The binder covered a largely helical surface of a DSP-PTPase phosphatase fused to NAD+ kinase domain-containing protein from Campylobacterales, where aromatic and aliphatic side chains lay among acidic residues and lysines. All structures and binding outcomes described here came from computational prediction, not measurement.

Target sequence, possibly a single domain of the protein: MEMETILNYIKINDNISTAGQPKEAELELLTKDRFEVVINLALSNATNALDNEDKIVSTLGMTYIHLPVDFEYPTKDDLKLFLTLLSSLEDKKVFVHCAKNYRVSAFMYVYHKYFLKTPFDEIDLSLIEEWGPSPIWQDIMKIGFKELS

Starting minibinder: NKEVKKEIRKFLKAMKKMLKKYKDNPFMISIIKFDAEEFIEENKDDISEDEELMELAEEIIELI

Here is the predicted structure of the unmutated complex.
């Protein structure tokens, strides 16, 4: 029962971890590891979506935030909202997931660049490389700092 | 400023490393290329004042 067994789990830093869809029992691991907020970017109709995730997370004492991002039609506004939300939670321990950690990894690439200022060669790109983002997702990841401002 | 140039050198070296790592992966190159070009343009005044930073920037442009 380790956090690292959650689907496509990535630890970003001490306060942020990302993954694919956790199972119900895996959400209980988050409380033991002192997570405070769960952000879900998946649509509720994903094949691995967890029914009543909002109730489960809330009953465990965490804040649940659902920001659905359409995998086929992501927008830069989706990205901007996510970045604003995550940066507003910098003093909280946050778990961010979608179905497979593809959407989240793309958004986190931008967060690494402009908010965390992670050195380029320390960003975990393994899921991005494995996934091979479509052109629309590549455009999302290529947002410049001026466009974010 | 000496601290700013130190951070620029760190980023340019990291970008060069990543461009070399992914040189045969067009979609990864496309993403990294955009970021490298934007960073070089944003810091062009500081880079142009330092021969080592100019050389790093030129190497990165050649890899793109």
């Amino acid at each position: 029962m380790e956090m690292e067994t959650i689907l496509n789990y990535i630890k970003i830093n001490d306060n942020i971890s990302t993954a694919g869809q956790p199972k119900e029992a895996e959400l209980e691991l988050l409380t033991k590891d002192r997570f405070e907020v769960v952000i879900n970017l998946a649509l509720s109709n994903a094949t691995n979506a967890l029914d009543n995730e909002d109730k489960i997370v809330s009953t465990l004492g965490m804040t649940y935030i659902h920001l659905p991002v359409d995998f086929e039609y992501p927008t830069k506004d989706d990205l901007k909202l996510f970045l604003t939300l995550l940066s507003s939670l910098e003093d909280k321990k946050v778990f961010v997931h979608c179905a497979k950690n593809y959407r989240v990894s793309a958004f986190m690439y931008v967060y690494h660049k402009y908010f965390l200022k992670t050195p380029f060669d320390e960003i975990d790109l393994s899921l991005i490389e494995e996934w091979g983002p479509s052109p629309i997702w590549q455009d999302i990841m290529k947002i410049g700092f001026k466009e974010l401002s | 400023n000496k601290e700013v140039k130190k951070e620029i050198r760190k980023f340019l070296k990291a970008m060069k490393k990543m461009l070399k790592k992914y040189k045969d992966n067009p979609f990864m190159i496309s993403i990294i290329k955009f970021d490298a070009e934007e960073f070089i343009e944003e810091n062009k005044d500081d880079i142009s004042e330092d021969e080592e930073l100019m050389e790093l920037a030129e190497e990165i442009i050649e890899l793109i």

The 64-residue binder met this surface with its first two helices. Helix 1 ran along target Pro119, Phe120 and Asp121, while helix 2 reached Tyr109, Lys113, Met141 and Lys142. Below, all residues numbered above 100 belong to the target and the rest to the binder. Each mutant was built on, and compared with, the best design so far.

## Mutant 1: positions 22 and 35

The substitutions p.Tyr22Phe and p.Asp35Trp were made together. Tyr22 in helix 1 had rested against target Glu129, while Asp35 in helix 2 had a hydrogen bond to Tyr109, a salt bridge to Lys113 and contact with Phe120. The mutant ranked about the same and was not kept. Phe22 still met Glu129, and Trp35 lay against Tyr109, Lys113, Phe120 and Ile123, so added packing may have offset the lost polar bonds.

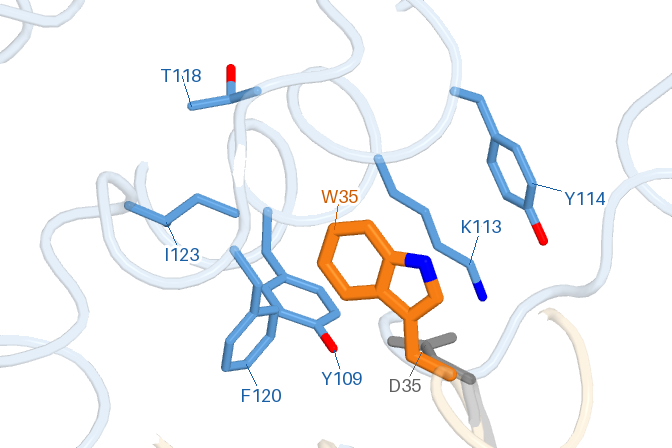
Binder p.Asp35Trp near target Tyr109, Lys113, Phe120 and Ile123, with the old side chain gray, the new one orange and target residues blue. Throughout, dashed lines are the polar contacts of just the one model drawn; only those that persist from model to model count as bonds in the text.

## Mutant 2: position 17

In helix 1, p.Lys17Tyr replaced a lysine that formed a salt bridge with target Asp121. The ranking hardly moved, and lysine stayed. Tyrosine kept the contact without the charge, suggesting that this salt bridge was dispensable.

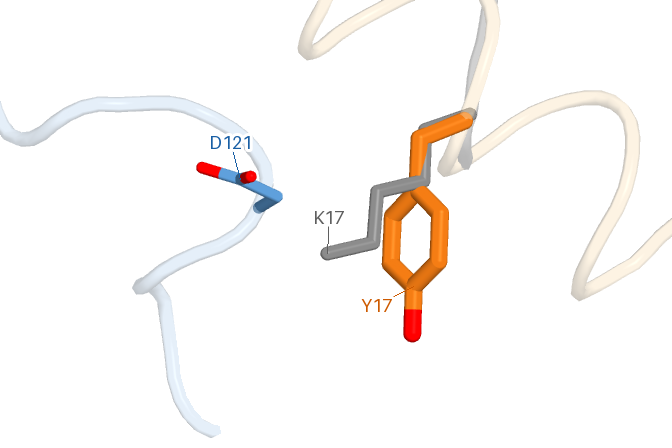
Binder p.Lys17Tyr beside target Asp121.

## Mutant 3: position 22

With p.Tyr22Thr, the ring lying against target Glu129 gave way to a short, branched side chain. The modelled interface deteriorated, and the substitution was dropped. Threonine only grazed Glu129, probably lacking the reach of an aromatic ring, and binder Phe27 lost contact with Pro133.

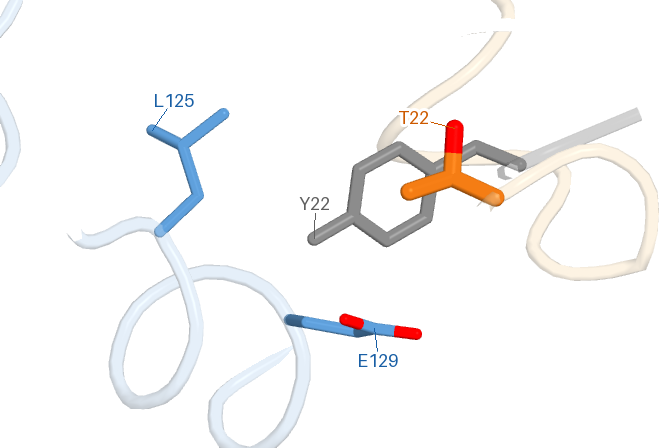
Binder p.Tyr22Thr with target Leu125 and Glu129.

## Mutant 4: position 22

The same neighbour of target Glu129 was made acidic by p.Tyr22Glu. This was a poorer predicted binder, so tyrosine remained. The new carboxylate sat close to that of Glu129, likely replacing useful packing with repulsion.

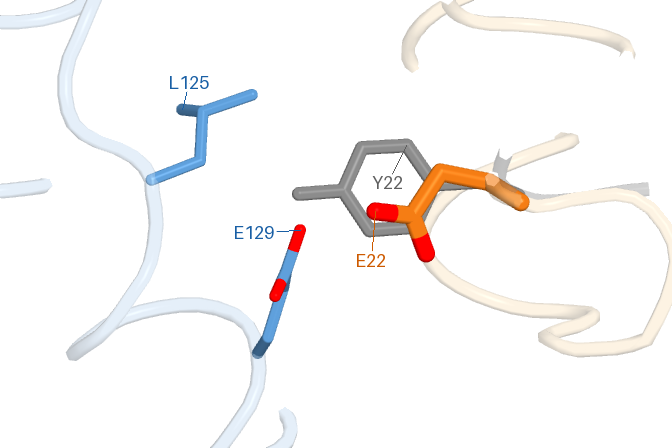
Binder p.Tyr22Glu with target Leu125 and Glu129.

## Mutant 5: position 10

The substitution p.Lys10Arg altered a helix 1 residue that touched target Pro119. The mutant ranked better and became the best design so far. Arg10 kept that contact and formed salt bridges with Asp121 and Glu122, while binder Phe11 settled against Lys117, Thr118 and Pro119. Arginine's broad, charged tip suits neighbouring carboxylates, although the new packing beside it may also have contributed.

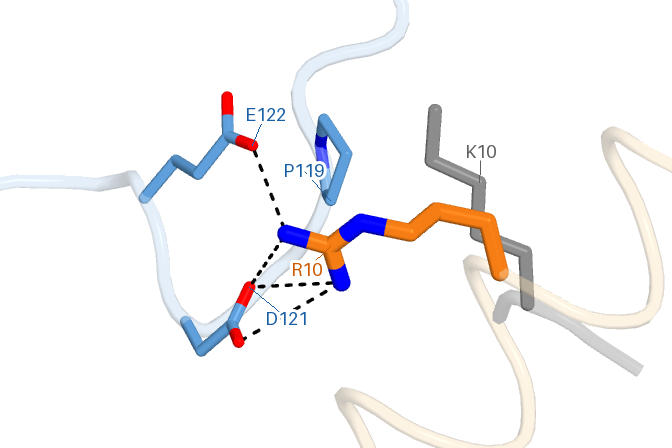
Binder p.Lys10Arg near target Pro119, Asp121 and Glu122.

## Mutant 6: position 31

In helix 2, p.Ile31Phe enlarged a side chain seated on target Tyr109 and Met141. The result was inferior by the score and was set aside. Phe31 kept both partners and added Lys142, but binder Ala14 lost contact with Phe120. In these surroundings, the ring may have disturbed the seating of helix 1.

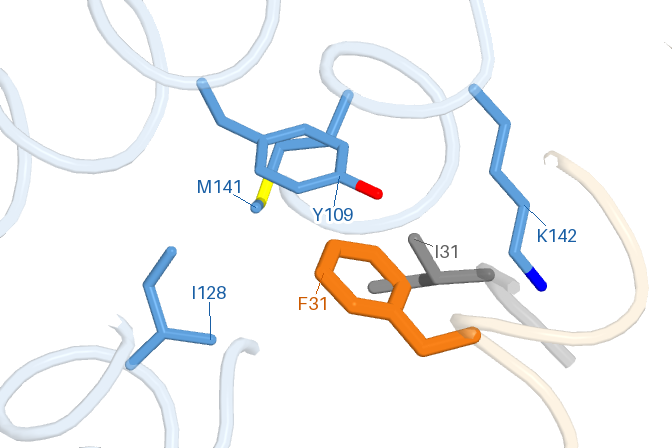
Binder p.Ile31Phe among target Tyr109, Ile128, Met141 and Lys142.

## Mutant 7: positions 18 and 30

This mutant combined p.Met18Phe in helix 1 with p.Ser30Leu in helix 2. Met18 had touched target Phe120 and Asp121, and Ser30 had hydrogen-bonded to Lys142. The pair ranked worse and was discarded. Phe18 met Phe120 and Leu125, Leu30 touched Lys142 without the hydrogen bond, and Arg10 lost its bridge to Glu122. Either the added bulk or the missing hydroxyl could have been responsible.

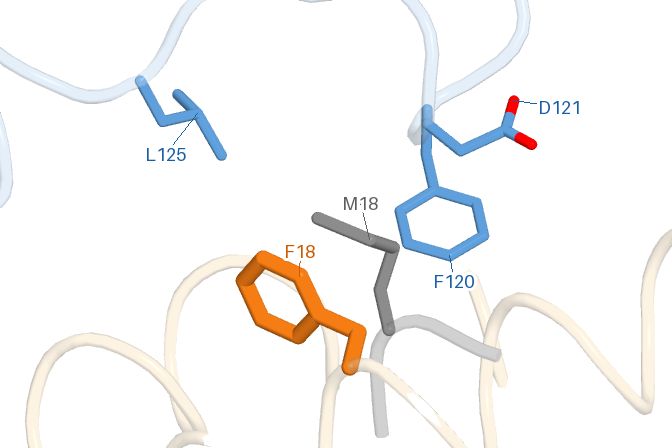
Binder p.Met18Phe near target Phe120, Asp121 and Leu125.

## Mutant 8: position 31

A smaller, polar residue replaced the isoleucine on target Tyr109 and Met141 in p.Ile31Thr. The modelled interface deteriorated, and isoleucine was retained. Threonine reached Tyr109 but not Met141, suggesting that this patch needed more hydrophobic cover.

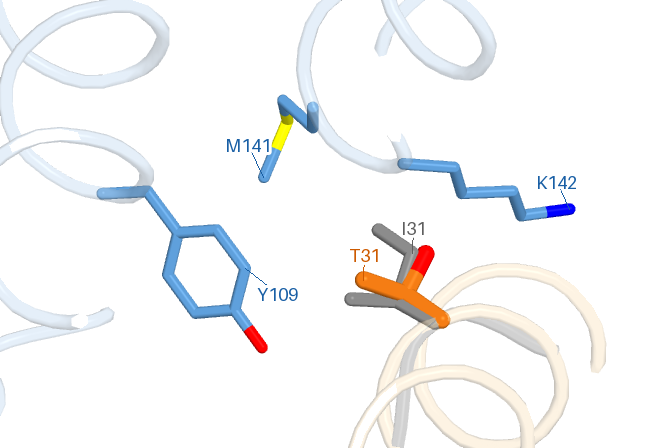
Binder p.Ile31Thr with target Tyr109, Met141 and Lys142.

## Mutant 9: positions 11 and 30

Here p.Phe11Tyr accompanied p.Ser30Ala. Phe11 had lain along target Lys117, Thr118 and Pro119, and Ser30 had bonded to Lys142. A poorer predicted binder resulted, and neither substitution was kept. Tyr11 made no consistent target contact, and Ala30, lacking a hydroxyl, scarcely reached Lys142. The effects of the two losses could not be separated.

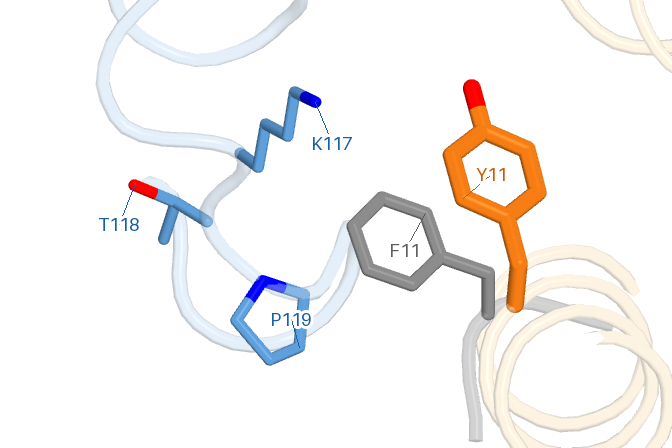
Binder p.Phe11Tyr beside target Lys117, Thr118 and Pro119.

## Mutant 10: positions 14 and 34

Two side chains were trimmed by p.Ala14Gly and p.Phe34Asn. Ala14 in helix 1 had contacted target Pro119, Phe120 and Asp121, and Phe34 in helix 2 had covered Lys142 and Ile143. The modelled interface improved, and both were carried forward. Gly14 only brushed Phe120 and Asp121, while Asn34 retained Lys142 alone. These reduced contacts did not explain the gain, and neither substitution could be credited individually.

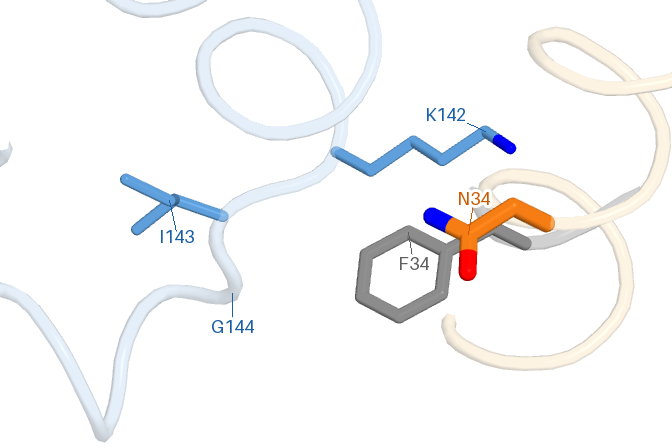
Binder p.Phe34Asn near target Lys142, Ile143 and Gly144.

## Mutant 11: position 18

The substitution p.Met18Ser shortened the side chain facing target Phe120 and Asp121. Superior by the score, this mutant became the best design so far. Ser18 still touched Phe120, Ile31 now reached it too, and Glu38 gained a salt bridge to Lys113 and packing against Tyr114. Some interactions lapsed, including the bond from Asp35 to Tyr109. A small residue here may have let helix 2 settle more favorably.

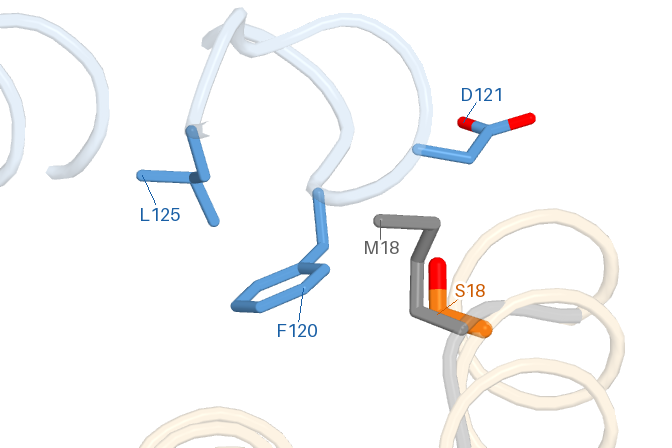
Binder p.Met18Ser with target Phe120, Asp121 and Leu125.

## Mutant 12: position 6

Early in helix 1, p.Lys6Ala removed a lysine with no lasting target contact. The ranking was essentially unchanged, and the substitution was not adopted. Alanine likewise stayed clear of the target.

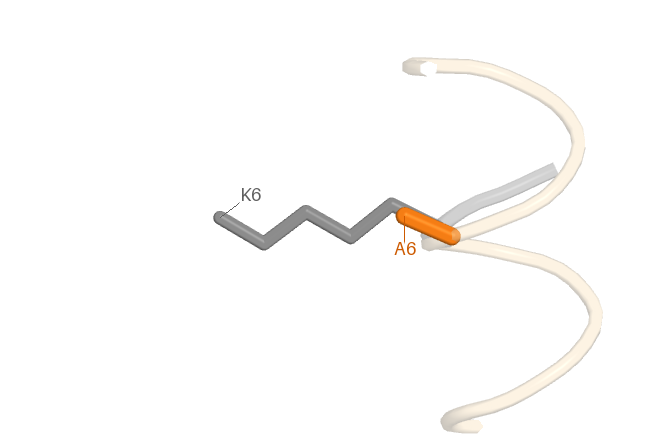
Binder p.Lys6Ala, with no target residue near enough to draw.

## Mutant 13: position 11

In p.Phe11His, a smaller, polar ring replaced the one against target Lys117, Thr118 and Pro119. This was a better predicted binder and was carried forward. His11 kept the Pro119 contact and hydrogen-bonded to the Lys117 backbone. That bond, which a phenyl ring cannot make, plausibly helped anchor the binder to the loop.

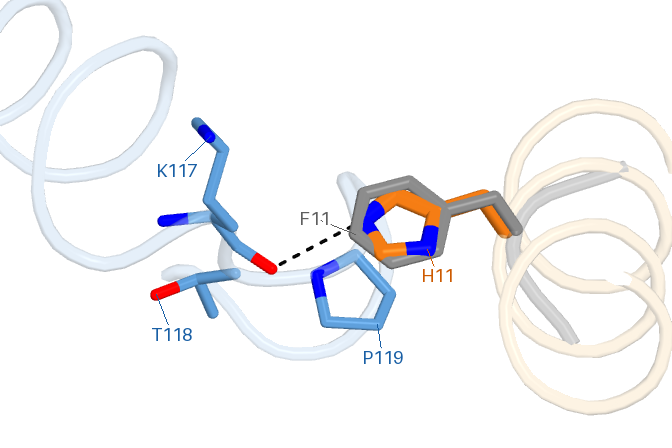
Binder p.Phe11His beside target Lys117, Thr118 and Pro119.

## Mutant 14: position 55

The charge reversal p.Glu55Arg fell in helix 3, at a residue without a regular target partner. The mutant ranked about level with the best design so far and was not kept. Arginine found no partner either, consistent with a site outside the interface.

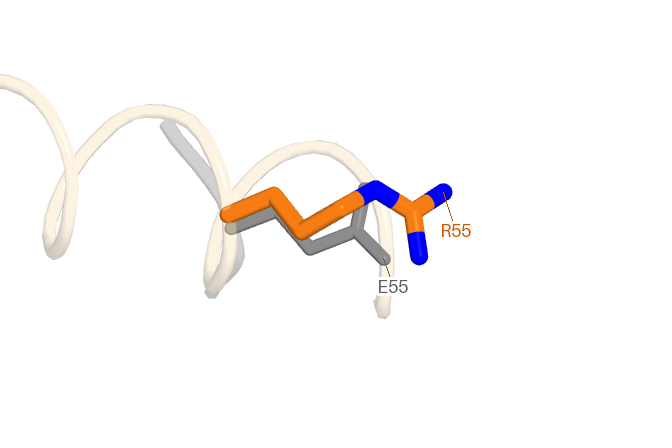
Binder p.Glu55Arg, with no target residue within drawing range.

## Mutant 15: position 14

With p.Gly14Arg, a long cationic side chain appeared where glycine had lightly touched target Asp121. The modelled interface deteriorated sharply, and glycine stayed. Arg14 contacted Pro119 and bridged to Asp121 and Glu122, but Arg10 lost Pro119 and Glu122, and His11 lost its backbone bond. The newcomer apparently displaced its neighbours from the loop, at a cost its own salt bridges did not repay.

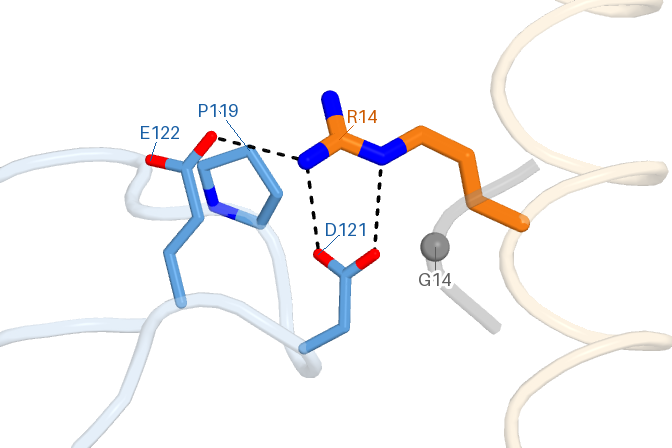
Binder p.Gly14Arg near target Pro119, Asp121 and Glu122.

## Mutant 16: positions 15, 27 and 31

This mutant carried p.Met15Phe, p.Phe27Met and p.Ile31Phe. Met15 in helix 1 had just reached target Phe120. In helix 2, Phe27 had contacted Ile128, Pro133, Gln138 and Met141, and Ile31 had met Tyr109, Phe120, Met141 and Lys142. The combination ranked better, and all three substitutions were kept.

Phe15 rested on Phe120, Met27 exchanged Met141 for Gly132, and Phe31 added Gln138 to the former contacts. Asp35 also regained its bond to Tyr109. Since Phe31 alone had ranked worse, flexible Met27 or the substitutions adopted in between may have made room for it, though no single contribution was isolated.

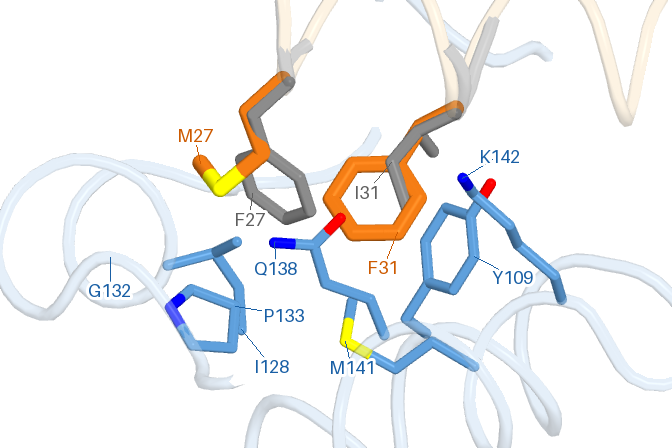
Binder p.Ile31Phe and p.Phe27Met among target Tyr109, Ile128, Pro133, Gln138 and Met141.

## Mutant 17: positions 22, 34 and 42

The substitutions p.Tyr22Ile, p.Asn34Pro and p.Glu42Phe came together. Tyr22 had packed against and hydrogen-bonded to target Glu129, Asn34 had touched Lys142, and Glu42 in helix 2 had no stable partner. The mutant was inferior by the score and was dropped. None of the new residues held a target contact, and Met28 and Phe31 parted from Phe120. Loss of the tyrosine and a helix-distorting proline were both plausible causes.

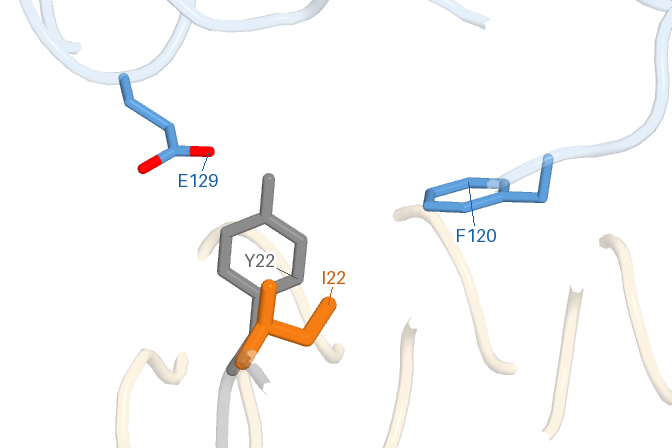
Binder p.Tyr22Ile with target Phe120 and Glu129.

## Mutant 18: position 10

In p.Arg10Pro, proline replaced the arginine that touched target Pro119 and paired with Glu122. The modelled interface was comparable, and arginine remained. Pro10 made only glancing contact with Pro119. The contacts did not explain this tolerance, but the salt bridge appeared dispensable by this stage.

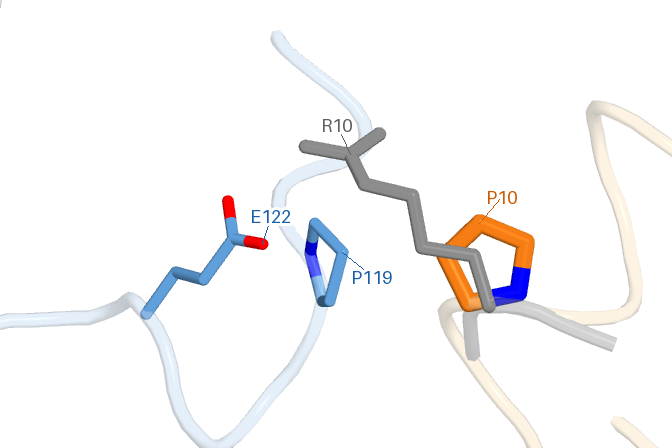
Binder p.Arg10Pro near target Pro119 and Glu122.

## Mutant 19: position 32

The substitution p.Ile32Val shortened a helix 2 side chain lying on target Phe120. It made little difference to the ranking and was not adopted. Valine still reached Phe120, which lost contact with Met28 but gained Asp35, so a slightly smaller aliphatic residue seemed sufficient.

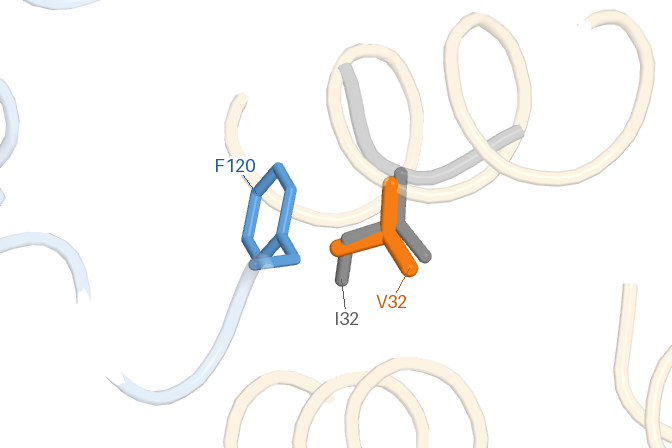
Binder p.Ile32Val beside target Phe120.

## The resulting design

Mutant 16 was the best design overall, ranking far better than the start, with a confidently predicted interface. It carried p.Lys10Arg, p.Phe11His, p.Ala14Gly, p.Met15Phe, p.Met18Ser, p.Phe27Met, p.Ile31Phe and p.Phe34Asn.

Final sequence: NKEVKKEIRRHLKGFKKSLKKYKDNPMMISFIKNDAEEFIEENKDDISEDEELMELAEEIIELI

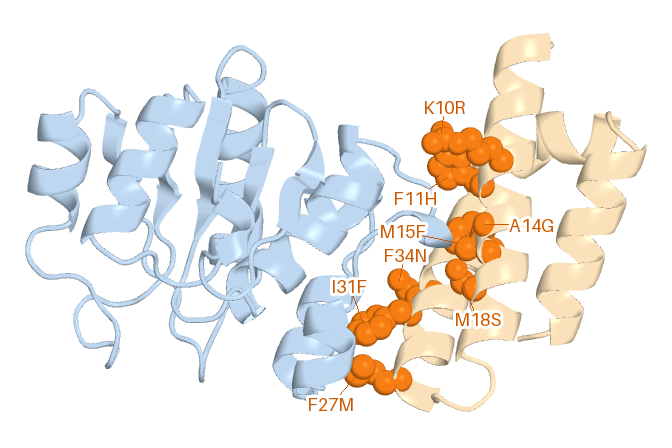
The final complex, with the target pale blue, the binder pale orange and side chains differing from the start as orange spheres.

The predictions favored a hydrophobic centre, with binder Phe15, Met28, Phe31 and Ile32 around target Phe120, and Met27 against Ile128 and Pro133. Position 31 needed a nonpolar side chain spanning Tyr109 and Met141, with phenylalanine favored only alongside other changes. Small residues suited positions 14 and 18, opposite Phe120 and Asp121.

Around this centre, the favored design had histidine at 11 bonding to the Lys117 backbone, an aromatic ring at 22 against Glu129, and serine at 30 bonding to Lys142, although that serine was never varied alone. Asp35 and Glu38 supplied polar bonds to Tyr109, Lys113 and Tyr114. Arginine at 10 helped when introduced, yet salt bridges from positions 10, 17 and 35 were each lost in a mutant that ranked about the same.

The predictions disfavored a short or acidic residue at 22, a small polar residue at 31 and, most strongly, arginine at 14, where new salt bridges came at the expense of neighbouring contacts.